The target is an ENTH domain-containing protein from Rotaria, possibly just one domain of it. The site was a largely helical surface near the C-terminal end of the sequence, mixing hydrophobic side chains with polar loops, and the binder was an 81-residue minibinder that laid two helices across it.

Target sequence: MSVNKNRSSTVYLNQLITNIPLRQKIADQNDRDKFEWNQWQSATKAINNVEVSPKEKHVRNLILGTFRLEGSRLFWSMMIRINIESHPVIGWKFCYIIHRLLRDGHKNVGLN

Starting binder: MDEELKEELERLVEAKKEIEKFIKQLKSNGGFSLNKKIIKILEIGLKYIDERIKILIRKAIKRGISKEEIEEFIEKINKNN

A model of the two together, with the target as the first chain:
Amino acid sequence: MSVNKNRSSTVYLNQLITNIPLRQKIADQNDRDKFEWNQWQSATKAINNVEVSPKEKHVRNLILGTFRLEGSRLFWSMMIRINIESHPVIGWKFCYIIHRLLRDGHKNVGLN
Amino acid sequence: MDEELKEELERLVEAKKEIEKFIKQLKSNGGFSLNKKIIKILEIGLKYIDERIKILIRKAIKRGISKEEIEEFIEKINKNN
Repeated sequence: MSVNKNRSSTVYLNQLITNIPLRQKIADQNDRDKFEWNQWQSATKAINNVEVSPKEKHVRNLILGTFRLEGSRLFWSMMIRINIESHPVIGWKFCYIIHRLLRDGHKNVGLN
Repeated sequence: MDEELKEELERLVEAKKEIEKFIKQLKSNGGFSLNKKIIKILEIGLKYIDERIKILIRKAIKRGISKEEIEEFIEKINKNN
């Protein structure tokens, strides 16, 4: 059973003007941008030069991020940008975070 | 040994062990450019975790804990599986 689409110029023009796939694509990109921004905030607040253990809320958010993405690709892209070689405190806080991701994160973190 | 110092040292030694295991897995899986970048970042992290462990050991010695006692504690952590 197939139903032929009505090809009125009004319906076709509305589809071009509204660009329904573009609006969905823009909304999906906004959700991804918000998620990546949130992950970046947690990463930079957890991995900084302040000599205290990373706050658990940021660690948990990074852990949850690995489940949403089913992996650690975003985490690694952020670590390249942080330049963990720049300061010893940043370096060992990174190690604490990756240990927590290996232990508590998505299984693909350890397979990557 | 002070409870806070003991906990931090334990976390770092455990993290070092798991990171070394992960590096070995990445090398054996044969990944190319991406795994090489991840391995380099992890090796940099291991350098700094070693420096932090050294700092904690110096703190323990200043607090009067013997080097032998510290070594036994670390060995116990490495044996826990």

All structures and outcomes here were computed, and none was checked by experiment. Each design was made from the best one so far, the reference, and compared with it.

The first design combined Arg11 to Gln with Glu18 to Asp in the binder's first helix, and predicted binding was stronger. Gln11 stayed against target Tyr96 but lost arginine's hydrogen bond to target Ser53. Glu18 had simply rested on target His99, whereas the shorter Asp hydrogen-bonded to it and formed a salt bridge with target Arg103. That pairing plausibly helped, though neither replacement was tested alone. Both were kept.

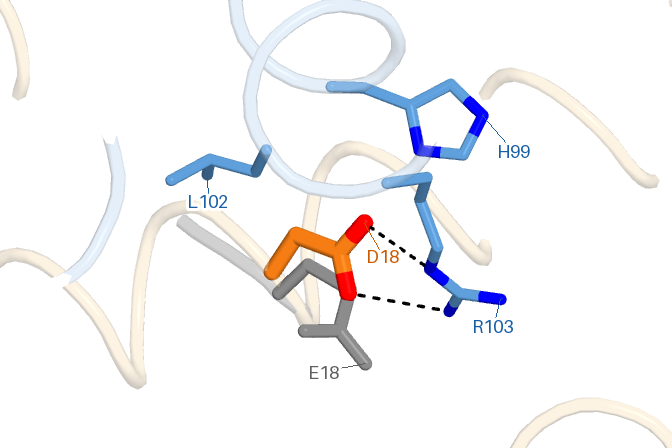
Glu18 to Asp beside target His99, Leu102 and Arg103, with the old side chain gray, the new one orange and target residues blue. Each close-up shows one of several predicted models, with close polar atoms joined by dashes; some don't hold up in repeat predictions, and the text doesn't count them.

With Ile41 to Gln, in the second helix, the modelled interface improved. Isoleucine had packed against target Trp76, Ile80 and Phe94. Glutamine kept the Phe94 contact and hydrogen-bonded to the backbone of target Ile82, suggesting that an amide suited this spot where a loop bordered the hydrophobic patch. Although the binder lost its contacts with target Asn112, this became the reference.

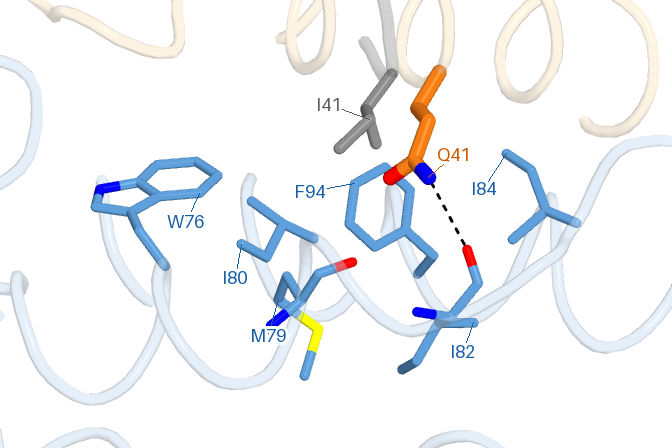
Ile41 to Gln among target Trp76, Ile80, Ile82 and Phe94.

Ala15 to Ser left predicted binding about the same. Both small side chains sat against target His99, and the hydroxyl found no hydrogen-bond partner on the target. Alanine stayed.

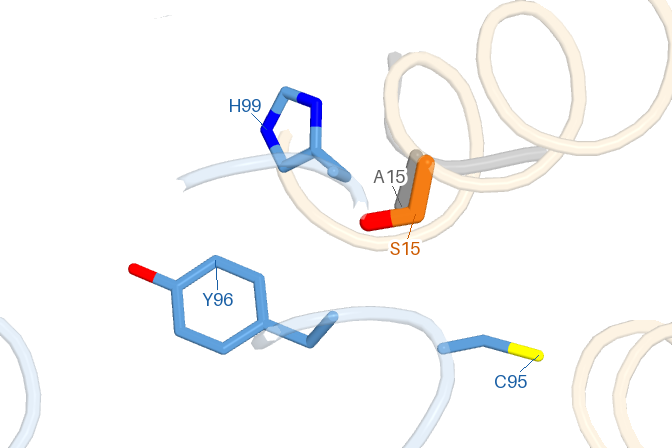
Ala15 to Ser near target Cys95, Tyr96 and His99.

Ile49 to Phe made the binder much less likely to bind, by the model. The ring retained isoleucine's contacts with target Trp92 and Cys95 and added Tyr96, while binder Asp18 lost its packing on target His99. Perhaps the extra bulk kept the helices from seating well, but the contacts alone did not explain so large a drop.

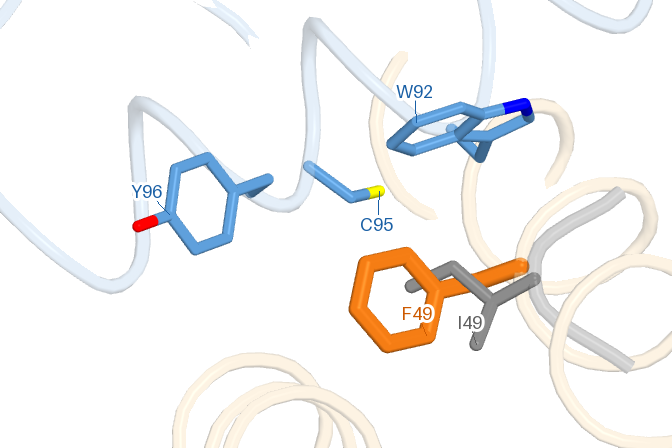
Ile49 to Phe against target Trp92, Cys95 and Tyr96.

Glu8 to Arg, Glu14 to Gln and Arg52 to His together made no real difference to the prediction. Arg8 gained a hydrogen bond to target Ser53, and position 14 still only grazed target His99. His52 remained on target Trp92 but gave up the salt bridge to target Glu51. Gain and loss may have cancelled, and the reference stood.

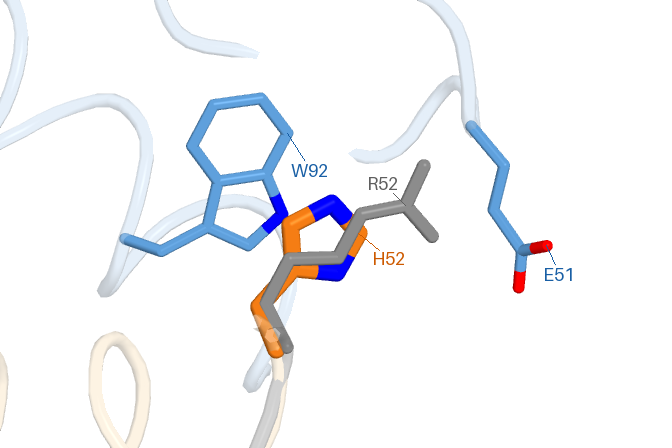
Arg52 to His next to target Glu51 and Trp92.

Pairing Ile19 to Val with Ile49 to Gly also left the modelled interface on a par with the reference. Valine covered target Cys95 and Ile98 as isoleucine had. Glycine surrendered most of the packing at 49, while binder Ala15 picked up Cys95. Apparently the binder could manage without a side chain there, though neither replacement was adopted at this point.

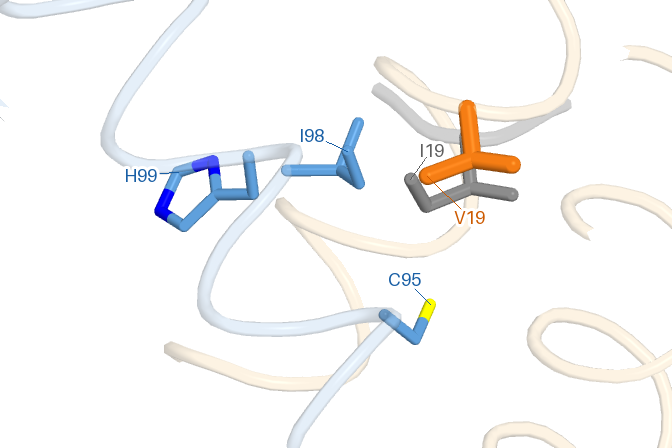
Ile19 to Val near target Cys95, Ile98 and His99.

Glu8 to His, Phe22 to Leu and Ile49 to Gly were jointly predicted to strengthen binding. His8 packed on target Trp92, which glutamate had only brushed. Leu22 kept phenylalanine's contacts with target Trp76, Leu102 and Gly110 but let go of Ile98. Gly49 again made little contact, and binder Ala15 again reached target Cys95. Smaller side chains may have allowed a closer fit, but the credit could not be divided. All three went forward.

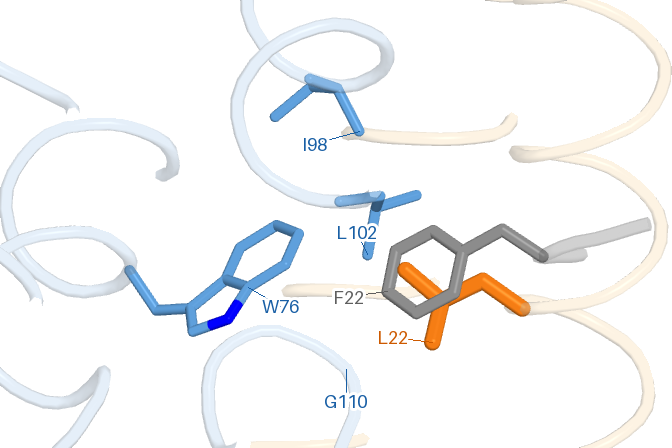
Phe22 to Leu among target Trp76, Ile98, Leu102 and Gly110.

The modelled interface deteriorated sharply with Asn35 to Ile, Leu42 to Glu and Tyr48 to Phe. The binder could no longer be placed reliably, so there were no new contacts to read. Asn35 had lacked a steady partner, and Tyr48 had lain on target Ile84, Pro88 and Gly91 while hydrogen-bonding to the Ser86 backbone. Leu42 had packed against target Trp76, Phe94 and Ile98, making a charge in that greasy patch the likeliest culprit.

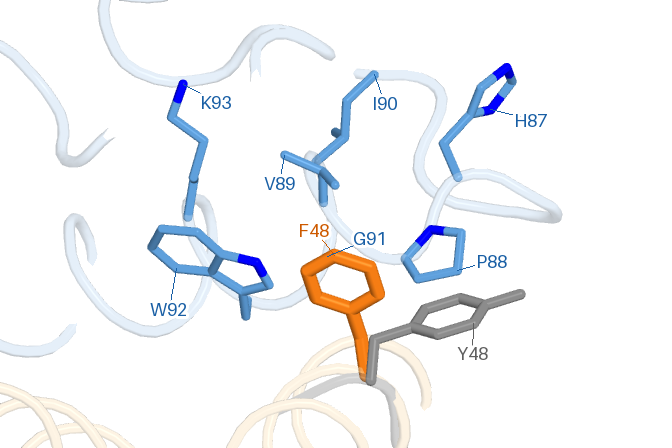
Tyr48 to Phe, laid onto the earlier design's pose, near target His87, Pro88, Gly91 and Trp92.

After Leu22 to Glu, Leu42 to Pro and Arg52 to Met, predicted binding was far weaker, again without a trustworthy pose. Glutamate brought charge to a position that had faced target Trp76 and Leu102, proline risked distorting the second helix, and methionine could not form a salt bridge with target Glu51. Any of these could have contributed.

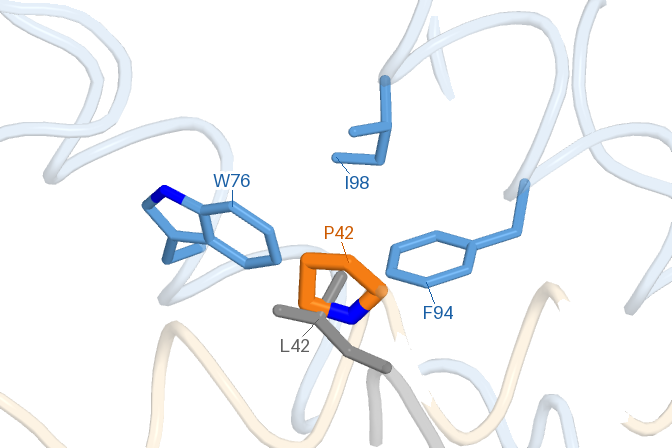
Leu42 to Pro by target Trp76, Phe94 and Ile98.

A design with Glu14 to Gln, Ile44 to Val and Arg52 to Lys was much less likely to bind, by the model. The binder shifted, and Gln14 barely reached target His99, where glutamate had packed. Val44 left target Ile84 and Glu85 to skim His87 and Pro88. Lys52, despite its charge, held neither target Glu51 nor Trp92. Since Gln14 had been tolerated in an earlier combination, the second-helix replacements were the stronger suspects.

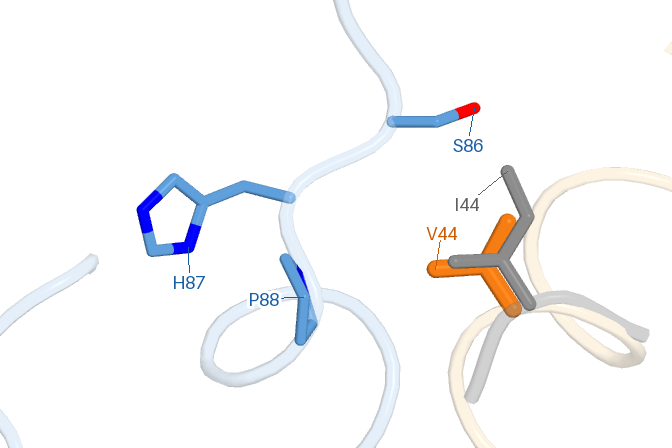
Ile44 to Val, with the old binder laid onto the new pose, near target Ser86, His87 and Pro88.

Leu26 to Ile with Lys37 to His was predicted to weaken binding. Little changed locally: position 26 went from no steady contact to grazing target Gly110, and His37 rested on target Ile80 as lysine had. Binder Tyr48 gained loop contacts, but binder Leu12, Leu22 and Gln41 lost target Trp92, Trp76 and Ile80, respectively, so the cost may have been indirect.

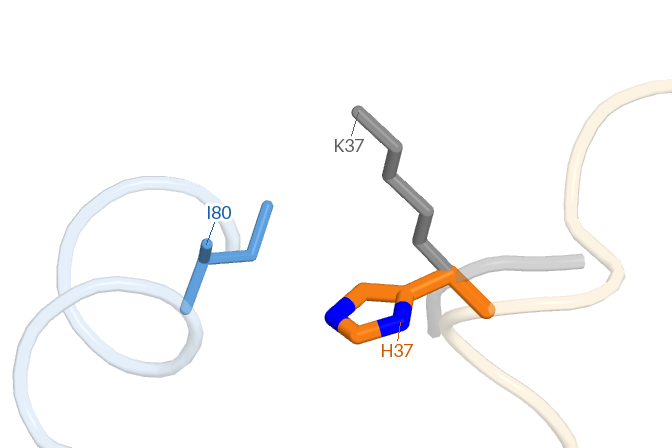
Lys37 to His beside target Ile80.

Gln25 to Lys, on its own, made the binder more likely to bind, by the model. Glutamine had hardly touched target Gly110, while lysine hydrogen-bonded to its backbone. The longer side chain and charged amino group presumably suited an exposed carbonyl at this helix end. This design became the reference.

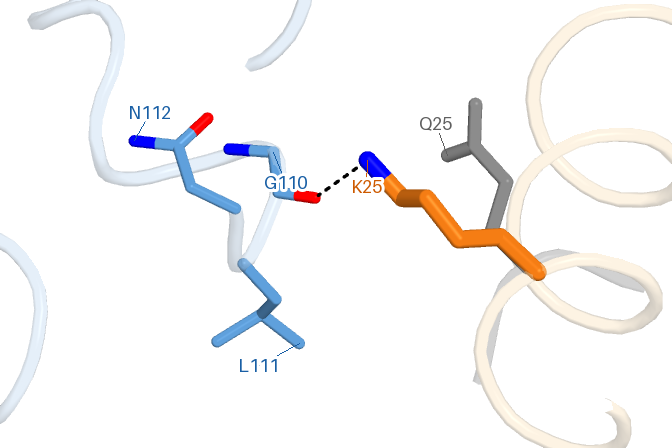
Gln25 to Lys near target Gly110, Leu111 and Asn112.

Predicted binding was weaker with Leu22 to Gln and Gln41 to Phe. Gln22 kept target Leu102 but lost Trp76. Phe41 packed on target Trp76, Met79, Ile80 and Ile84, yet could not make glutamine's hydrogen bonds to the Met79 and Ile82 backbone. Binder Lys25 also lost its bond to target Gly110. The added hydrophobic contact seemingly did not cover these losses.

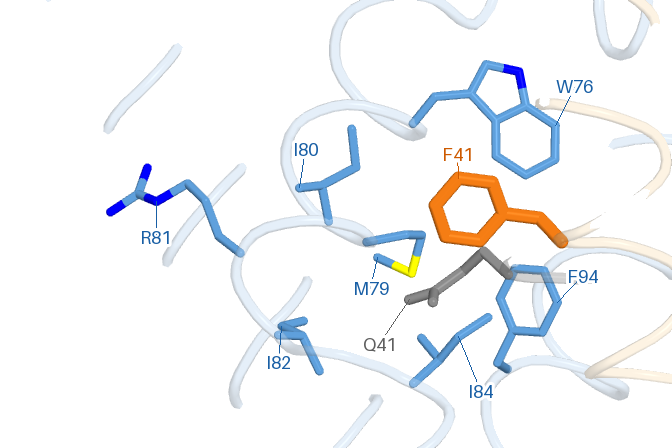
Gln41 to Phe among target Trp76, Met79, Ile80, Ile82 and Ile84.

With Asp18 to Ser and Ile38 to Leu, the modelled interface deteriorated. Serine still hydrogen-bonded to target His99 but, being neutral, lost the salt bridge to target Arg103. Leu38 stayed on target Trp76 and traded Leu111 for Ile80. The missing charge was a reasonable explanation, though not an isolated one.

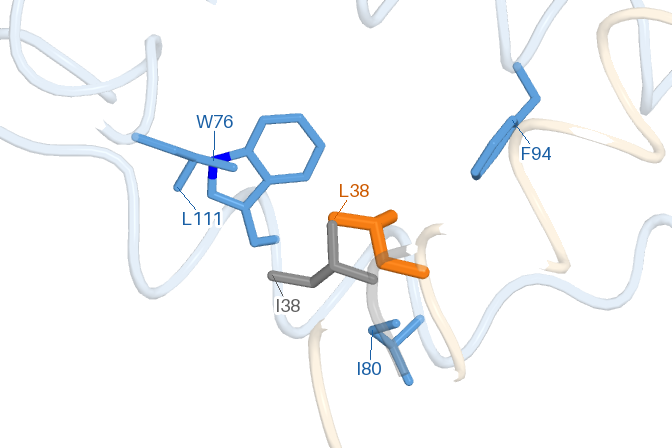
Ile38 to Leu among target Trp76, Ile80, Phe94 and Leu111.

Gln41 to Tyr, Tyr48 to Asn and Arg52 to Val were predicted to weaken binding greatly. Tyr41 touched target Ile80 and Ile84 without glutamine's backbone bonds. Asn48 hydrogen-bonded to the target backbone at Ile84 instead of Ser86 and no longer covered Pro88. Val52 packed on target Pro88 and Trp92 but lost the Glu51 salt bridge. Disturbing three second-helix contacts at once was probably too much.

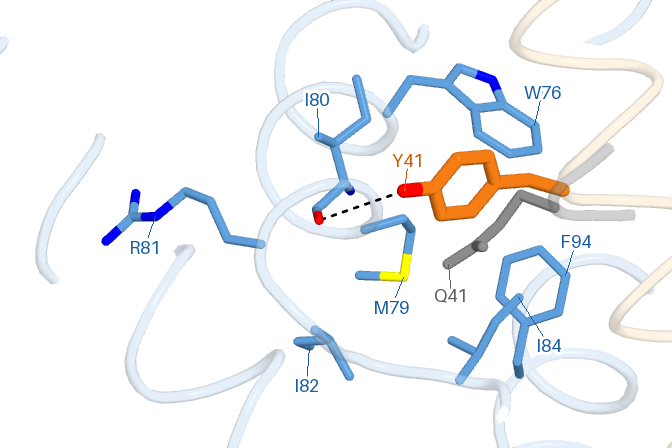
Gln41 to Tyr near target Met79, Ile80, Ile82, Ile84 and Phe94.

Lys25 to Arg, Leu42 to Asn and Tyr48 to Phe left predicted binding essentially unchanged. Arginine preserved the bond to the target Gly110 backbone. Phe48 lost the hydrogen bond to target Ser86 but still covered Pro88 and Gly91, suggesting that the ring mattered more than the hydroxyl. Asn42 kept only target Phe94, losing Trp76 and Ile98, so this position could evidently accept a neutral polar residue in this combination. The reference stayed.

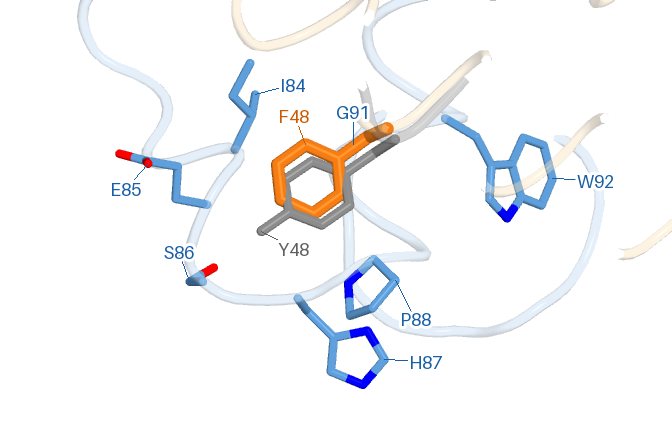
Tyr48 to Phe alongside target Glu85, Ser86, Pro88 and Gly91.

The best design overall was the one that introduced Lys25, and its predicted binding was far stronger than the starting binder's, with a confidently modelled interface. It carried Glu8 to His, Arg11 to Gln, Glu18 to Asp, Phe22 to Leu, Gln25 to Lys, Ile41 to Gln and Ile49 to Gly.

Final binder: MDEELKEHLEQLVEAKKDIEKLIKKLKSNGGFSLNKKIIKQLEIGLKYGDERIKILIRKAIKRGISKEEIEEFIEKINKNN

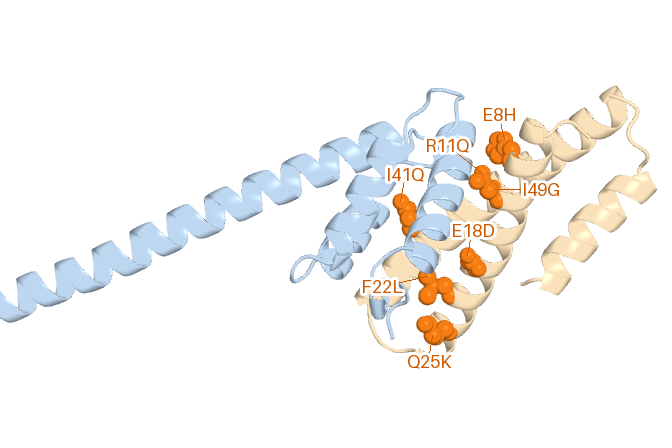
The whole final complex, with the target pale blue, the binder pale orange and side chains that differ from the start as orange spheres.

For this target, the predictions favored medium-sized hydrophobic residues at binder positions 19, 22, 38 and 42, covering target Trp76, Phe94, Cys95, Ile98 and Leu102. Around that core, the best-supported choices were Gln41 and Lys25, each tested alone and each hydrogen-bonding to target backbone, with Arg a possible alternative at 25. Evidence from combinations pointed to Asp18 facing target His99 and Arg103, Ile44 on target Ile84, an aromatic ring at 48 over target Pro88, and Arg52 reaching target Glu51 and Trp92. Small residues sufficed at 15 and 49. The clearest thing to avoid was Phe at 49, and the predictions also went against designs with aromatics at 41, glutamate at 22 or 42, or proline at 42.